# Designing a minibinder against the nucleoid-associated protein IPM51_12750

A helical surface that mixes methionine, leucine and alanine with lysine poses a problem of both shape and charge. A binder has to cover nonpolar patches of uneven height without stripping water from charged groups that then find no partner. The site on IPM51_12750, a nucleoid-associated protein from Bacteroidota, was such a surface.

Target sequence, possibly one domain of the protein: MLGKMGDMYAKLKEAKKLADEIKNKLEQTLVEGEAASGDIKVQVNGNRKVLSVTIASAVQHGDKIFLEENIVKALNEALIKAEKLNEEEMKKAAGGILPGFS

Starting minibinder, 79 residues: DSEELKRLIEALKELKKELKGTHDPSEQKFFAEIIKEFKKEVKAEEEEDSEGDDEEERELYEELLDVLDEILDILSDNN

Here is the predicted structure of the unmutated complex.
């Protein structure tokens, strides 16, 4: 190995392993968004896969446009949280591999 | 040593293939920061070795830097 270059390559391999482990962790991590005062709830995982939508009976039988708009609201909230979680996990991993890396 | 540089180049080409599936902006930034640091180290080693007369080794450093640039291109959001 070429000393420092070999060390940097090892850091790259560790980084790839960490990124894969984070993906696996995020697959199993649940994030929730809500709208309509909690009457519409959406669960996604940390990899932004939509897992469920829960709609209260009153909203289900109410105005169609209200329902559609609030499903979108709950989804976007859940997806933003999932994206933020991914960002936080990757930032943490980067700090462990490159000391001084913000 | 030229043989170590050749092995490193081939290893990085394999890593490049693995990183082609990286579409998440946070993940791309994560790898890009590490690759940029690696590139700095390669340039420092190339400059230290520039006083030698080994043309093959010099060409291998250039190829190594090219592979690192290709990885950086993949990690830029081109998708």
């Amino acid at each position: 190995m070429l000393g420092k270059m070999g060390d940097m390559y090892a850091k790259l391999k560790e980084a790839k392993k960490l990124a894969d482990e984070i993906k696996n962790k995020l697959e199993q991590t649940l994030v929730e968004g809500e709208a309509a005062s909690g009457d519409i709830k959406v669960q996604v995982n940390g990899n932004r896969k939509v897992l469920s939508v829960t709609i209260a009976s009153a909203v289900q039988h109410g105005d169609k446009i209200f329902l559609e708009e609030n499903i979108v609201k709950a989804l976007n909230e859940a997806l933003i949280k999932a994206e933020k979680l991914n960002e936080e996990e990757m930032k943490k991993a980067a700090g462990g591999i490159l000391p001084g890396f913000s | 040593d030229s043989e170590e540089l050749k092995r490193l180049i081939e290893a990085l080409k394999e890593l490049k293939k693995e990183l082609k599936g990286t579409h998440d902006p946070s993940e791309q930034k994560f790898f890009a920061e590490i690759i940029k640091e690696f590139k700095k180290e390669v340039k420092a080693e190339e400059e230290e070795d520039s006083e030698g007369d080994d043309e093959e080794e010099r060409e291998l450093y250039e190829e190594l830097l090219d592979v690192l640039d290709e990885i950086l291109d993949i990690l830029s959001d081109n998708n």

Every structure and binding outcome here was computed, and none was measured in the laboratory.

At the start, the binder's first helix lay along target L2, M5, Y9, L12 and K16. Its second helix set F30, F31, I34 and F38 against the same target helix and the nonpolar stretch from M90 to L98. Binder D24 and E27 formed salt bridges with target R48 and K23. Each mutant was made from, and compared with, the best design so far.

## A11V + E18D + D24L

With A11V + E18D + D24L, predicted affinity fell. Binder V11 kept alanine's contact with target Y9, and D18 formed a salt bridge with target K16, which E18 had only grazed. In the binder's loop, L24 still lay against target R48 and N86 but could not make aspartate's salt bridge or hydrogen bond. Losing those bonds may have outweighed the new charge pair, though no replacement was tested alone. The starting design stayed.

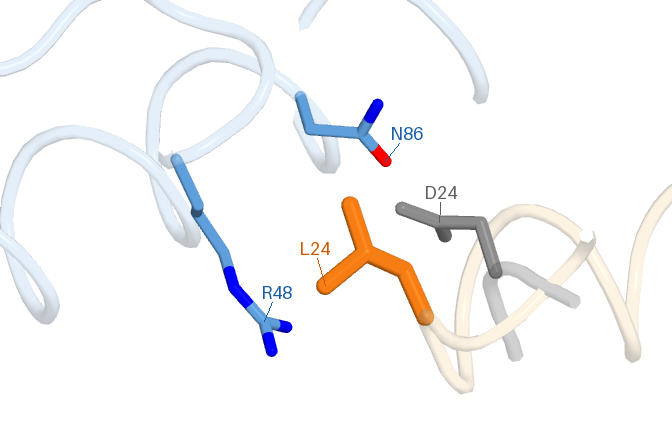
D24L beside target R48 and N86, with the old side chain gray, the new one orange and target residues blue. These views use one predicted model apiece and draw its polar contacts as dashes; a bond that most other predictions lack is treated as absent in the text.

## A11I

A11I left predicted affinity about the same. Like alanine, the larger isoleucine rested against target Y9, while contacts elsewhere were gained on the binder's second helix and lost mainly on its first. The position apparently had room for bulk but no use for it, and A11 remained.

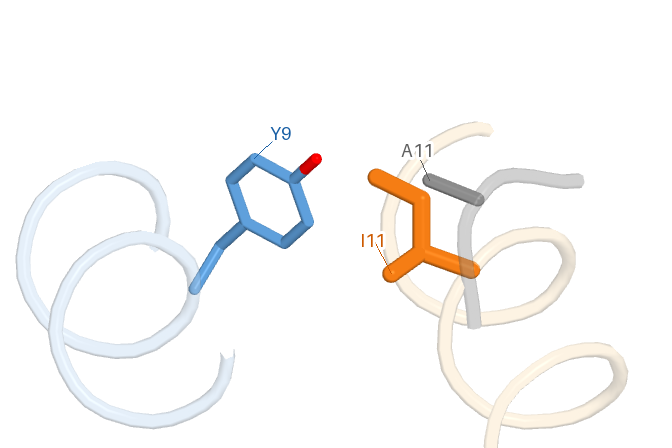
A11I next to target Y9.

## L12K

The predicted effect of L12K was negative. Lysine still reached target Y9, but binder F38 lost target M5 and Y9, and binder I34 lost target L12. A charge at this spot in the first helix probably disturbed the nonpolar cluster shared by both binder helices. Leucine was retained.

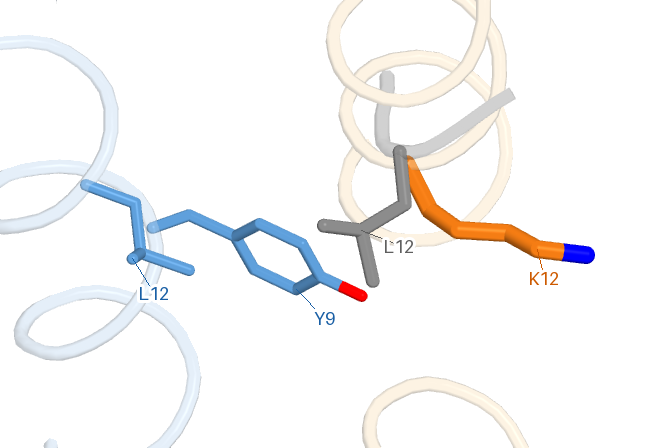
L12K with target Y9 and L12.

## E4D

E4D brought a predicted gain. Near the start of the binder's first helix, glutamate had touched target L2, whereas the shorter aspartate sat against M5 and G6. Binder L5, R7 and L8 picked up target M5, Y9 and M8, respectively, while some contacts farther along disappeared. With the charge unchanged, the benefit may have come from a closer fit at this end of the helix. This mutant became the best design so far.

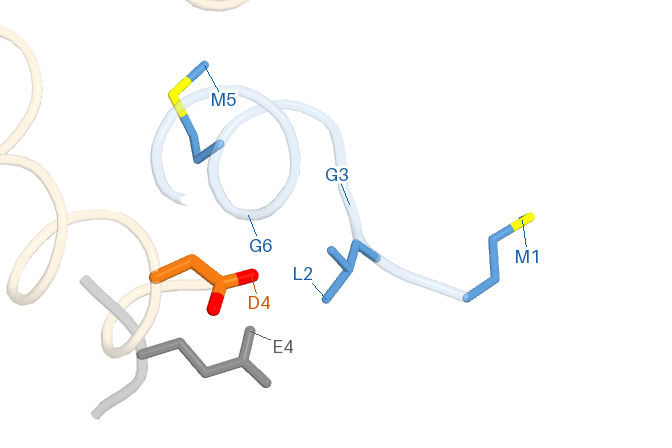
E4D near target M1, L2, G3, M5 and G6.

## D24Y + E37I + F38W

D24Y + E37I + F38W was predicted to be damaging. Binder Y24 gave up the salt bridge to target R48 and lay against K23 and N47 instead. On the second helix, I37 kept target L98 and W38 kept M8, K11 and L12, but both lost F101. The missing salt bridge was again a plausible cause, although the other replacements could have contributed. None was kept.

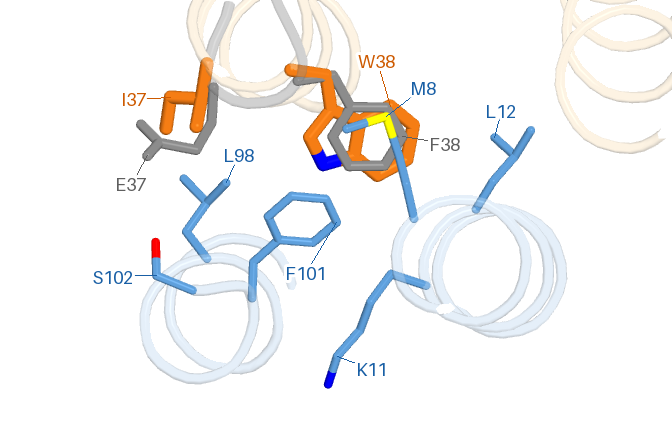
F38W and E37I among target M8, K11, L12, L98, F101 and S102.

## F30L + F31Y + Y61F

Predicted affinity rose with F30L + F31Y + Y61F. Binder F30 had spanned target A15, A19, M90, A93, A94 and I97, while the smaller leucine touched just A15 and A94. Binder Y31 kept target A15 and K16 and exchanged A19 for L12. On the third helix, F61 settled against target M5, which tyrosine had only brushed.

The whole binder also shifted, returning its D4 to target L2. Less bulk at position 30 may have allowed a better seating, but the credit belonged to the set, and all three were carried forward.

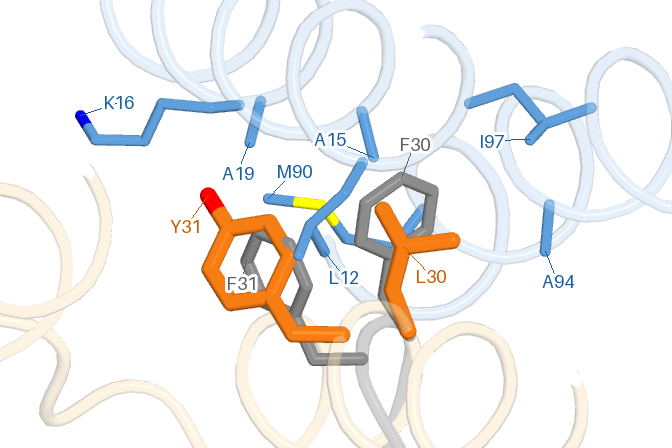
F30L and F31Y with target L12, A15, K16, A19, M90, A94 and I97.

## L8I + I34V

L8I + I34V was predicted to be advantageous. Binder position 8 moved from target L2 and Y9 to M5. Binder V34, a carbon smaller than isoleucine, kept target K11, L12 and L98 but released I97. Meanwhile binder Y31 reached target A19, E37 reached M8 and L98, and F61 left M5. Compact branched side chains may have let the helices nest more closely. The pair joined the best design so far.

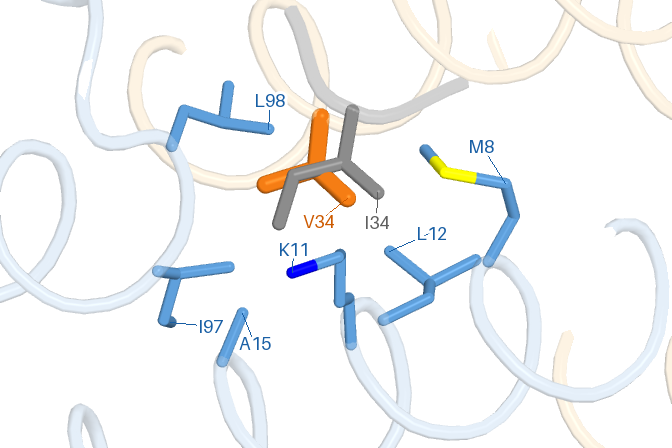
I34V among target M8, K11, L12, A15, I97 and L98.

## R7F + H23R

R7F + H23R made no real difference to predicted affinity. Neither binder position, one in the first helix and one in the loop, touched the target consistently before or after, which probably explained the indifference. Neither replacement was adopted.

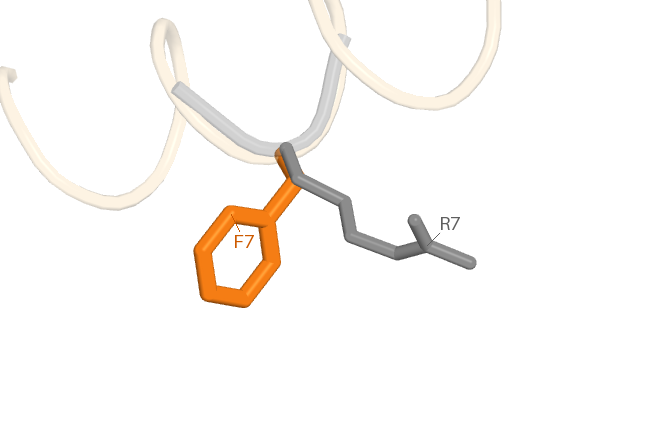
R7F, with no target residue close enough to be drawn.

## V34Y + E41L

V34Y + E41L caused a large predicted loss. Binder Y34 added target A15 and I97 to valine's partners, while binder L30 and Y31 both lost A15. Farther along the second helix, L41 traded target M8 for K4 and M5. The tyrosine ring may have wedged into space its neighbors needed, though its effect was not separated from the leucine's. Both were dropped.

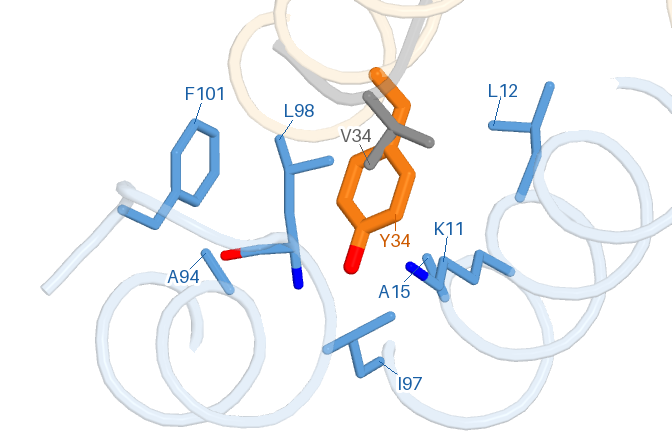
V34Y with target K11, L12, A15, A94, I97, L98 and F101.

## E41V

On its own, E41V was predicted to be tolerated, without a gain. Valine kept target M8 and added K4, while binder F61 took over contact with target M5 from binder V42. The negative charge at position 41 therefore seemed dispensable, but the best design so far kept E41.

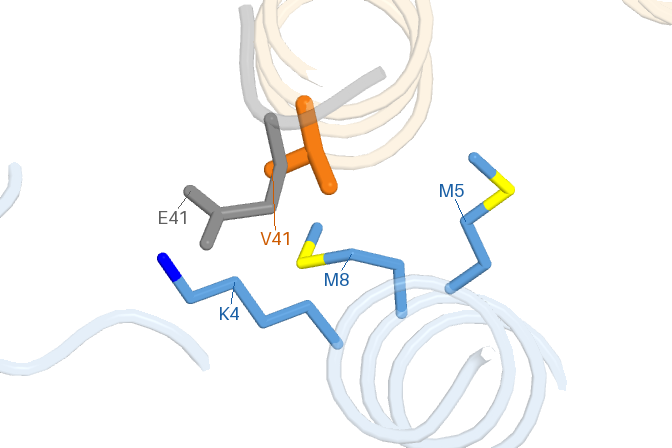
E41V beside target K4, M5 and M8.

## L5S + E37Y

The L5S + E37Y mutant was less likely to bind, by the model. Binder position 5 stayed at the fringe of the interface, and Y37 added target P99 to M8 and L98. However, binder F38, E41 and V42 lost target Y9, M8 and M5, respectively. The ring may have displaced that end of the second helix, or serine, a poorer helix former than leucine, may have loosened the first. New salt bridges to target K4 and K13 did not compensate, and the pair was discarded.

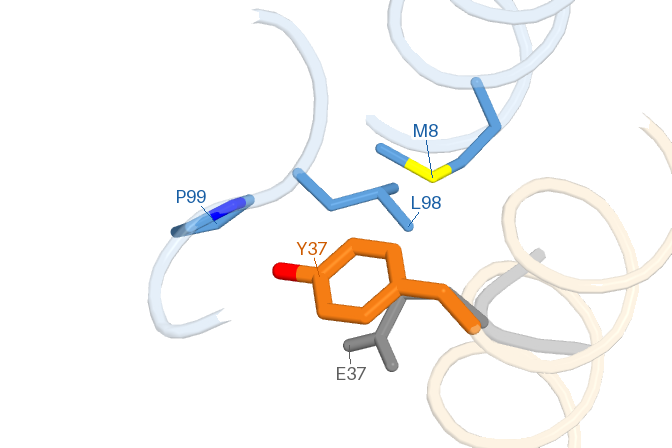
E37Y with target M8, L98 and P99.

## S26G + E55A

For S26G + E55A, the predicted effect was neutral. Binder S26 had rested against target E87 and M90, whereas glycine only skimmed N86 and M90. Position 55, on the binder's third helix, made no lasting target contact in either form. Serine's contacts thus appeared to matter little, and the best design so far stood.

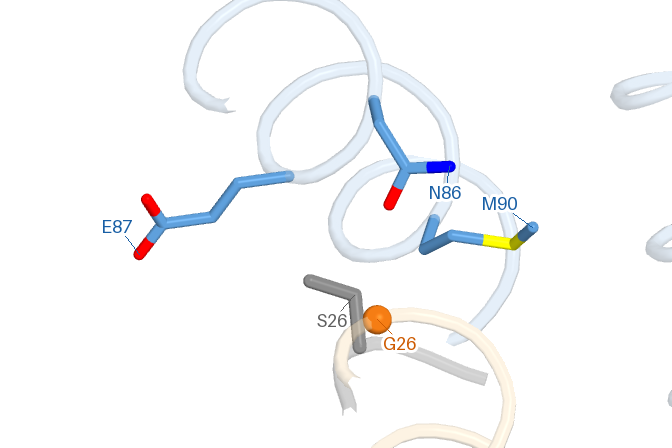
S26G near target N86, E87 and M90.

## S26L + E27Q + Y31D

Predicted affinity fell sharply with S26L + E27Q + Y31D. The binder moved to a different pose, with its L26 against target A19, I22 and M90. Neutral Q27 lost the salt bridge to target K23, and D31 kept only L12 from the patch that tyrosine had covered. Removing a charge pair while putting a carboxylate on a largely nonpolar surface probably undermined this end of the second helix. The mutant was set aside.

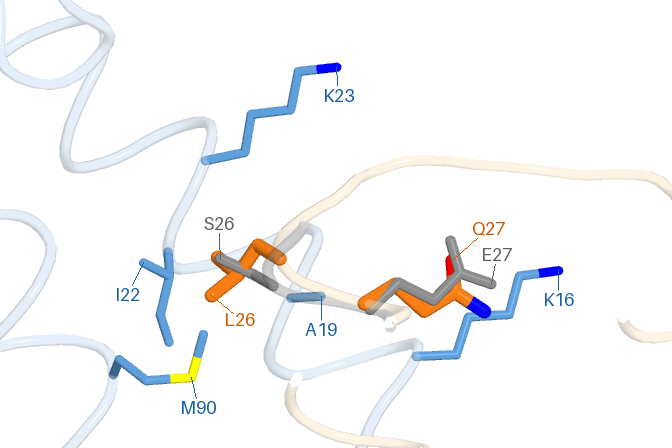
S26L and E27Q with target K16, A19, I22, K23 and M90, the old binder laid onto the new pose.

## Y31F + E33D + I35F

Y31F + E33D + I35F was predicted to be severely damaging. Binder F31 kept target A15, K16 and A19 but lost L12, which F35 touched as isoleucine had. The shorter D33 lost target F101, and binder L15 and L30 also lost contacts. A ring at position 35 may have crowded the area around target L12, but the contacts did not clearly explain so large a drop. Y31, E33 and I35 stayed.

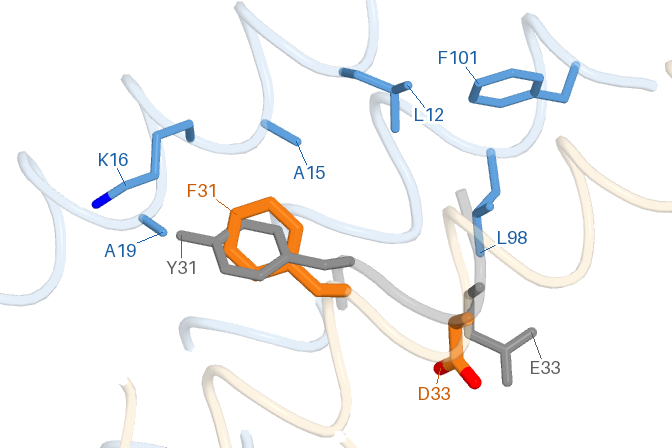
Y31F and E33D with target L12, A15, K16, A19, L98 and F101.

## R7F + E41V

Combining R7F + E41V gave no appreciable predicted change. Binder F7 again had no stable target partner, and V41 again touched target K4 and M8. These previously tolerated replacements offered nothing more together and were not kept.

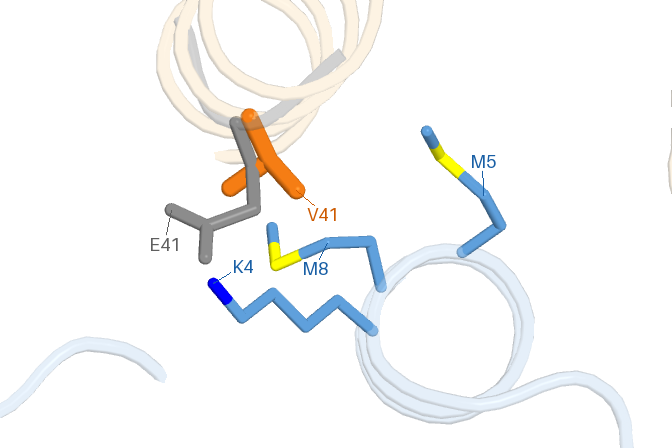
E41V with target K4, M5 and M8, in the mutant also carrying R7F.

## E37W + E41D

The predicted effect of E37W + E41D was strongly negative. Binder W37 added target K11 to M8 and L98, while D41 left M8 for K4. Binder L12 and F38 both lost target Y9. As with tyrosine at position 37, a ring gained a contact while the nonpolar cluster lost others, suggesting crowding, although D41 could have shared the blame. The pair was not adopted.

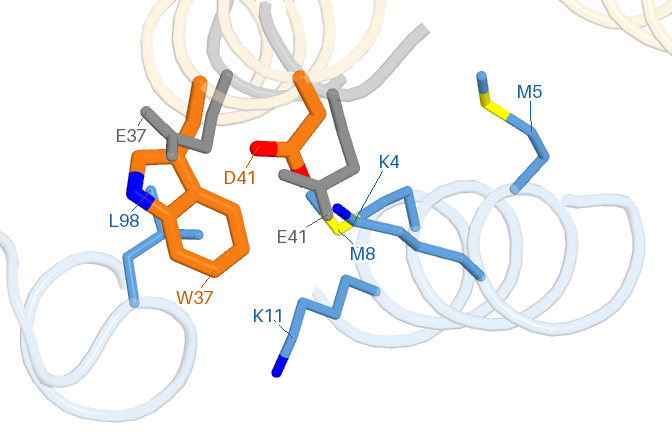
E37W and E41D among target K4, M5, M8, K11 and L98.

## What the target wants from a binder

The best design overall carried E4D + L8I + F30L + F31Y + I34V + Y61F. Its predicted binding was far better than that of the starting design, and its interface was modelled with confidence.

Final sequence: DSEDLKRIIEALKELKKELKGTHDPSEQKLYAEVIKEFKKEVKAEEEEDSEGDDEEERELFEELLDVLDEILDILSDNN

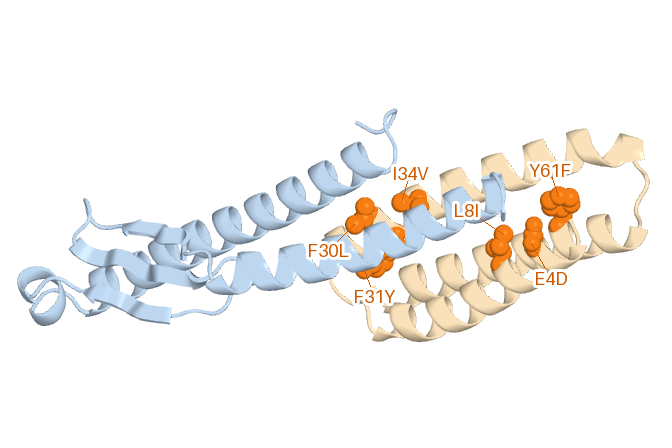
The final complex, with the target pale blue, the binder pale orange and the side chains that differ from the start as orange spheres.

The predictions favored a close nonpolar fit along target M5, M8, Y9, L12 and A15, extending to A94 and L98. On the binder, this meant medium or small aliphatic side chains at I8, L12, L30, V34 and I35, with aromatic rings at Y31 and F38. Around that core, they favored the short acid D4 and keeping D24 and E27 opposite target R48 and K23. Binder positions 7, 11, 23, 26, 41 and 55 each accepted at least one substitute without benefit.

The predictions argued against lysine at binder position 12 and, less directly, against aspartate at 31, removing the acids at 24 and 27, or placing rings at 34, 35 and 37. Only E4D and L12K changed predicted affinity as single replacements, so the other preferences rested on combinations. Overall, the model favored side chains that left their neighbors well seated over larger ones that simply touched more of the target.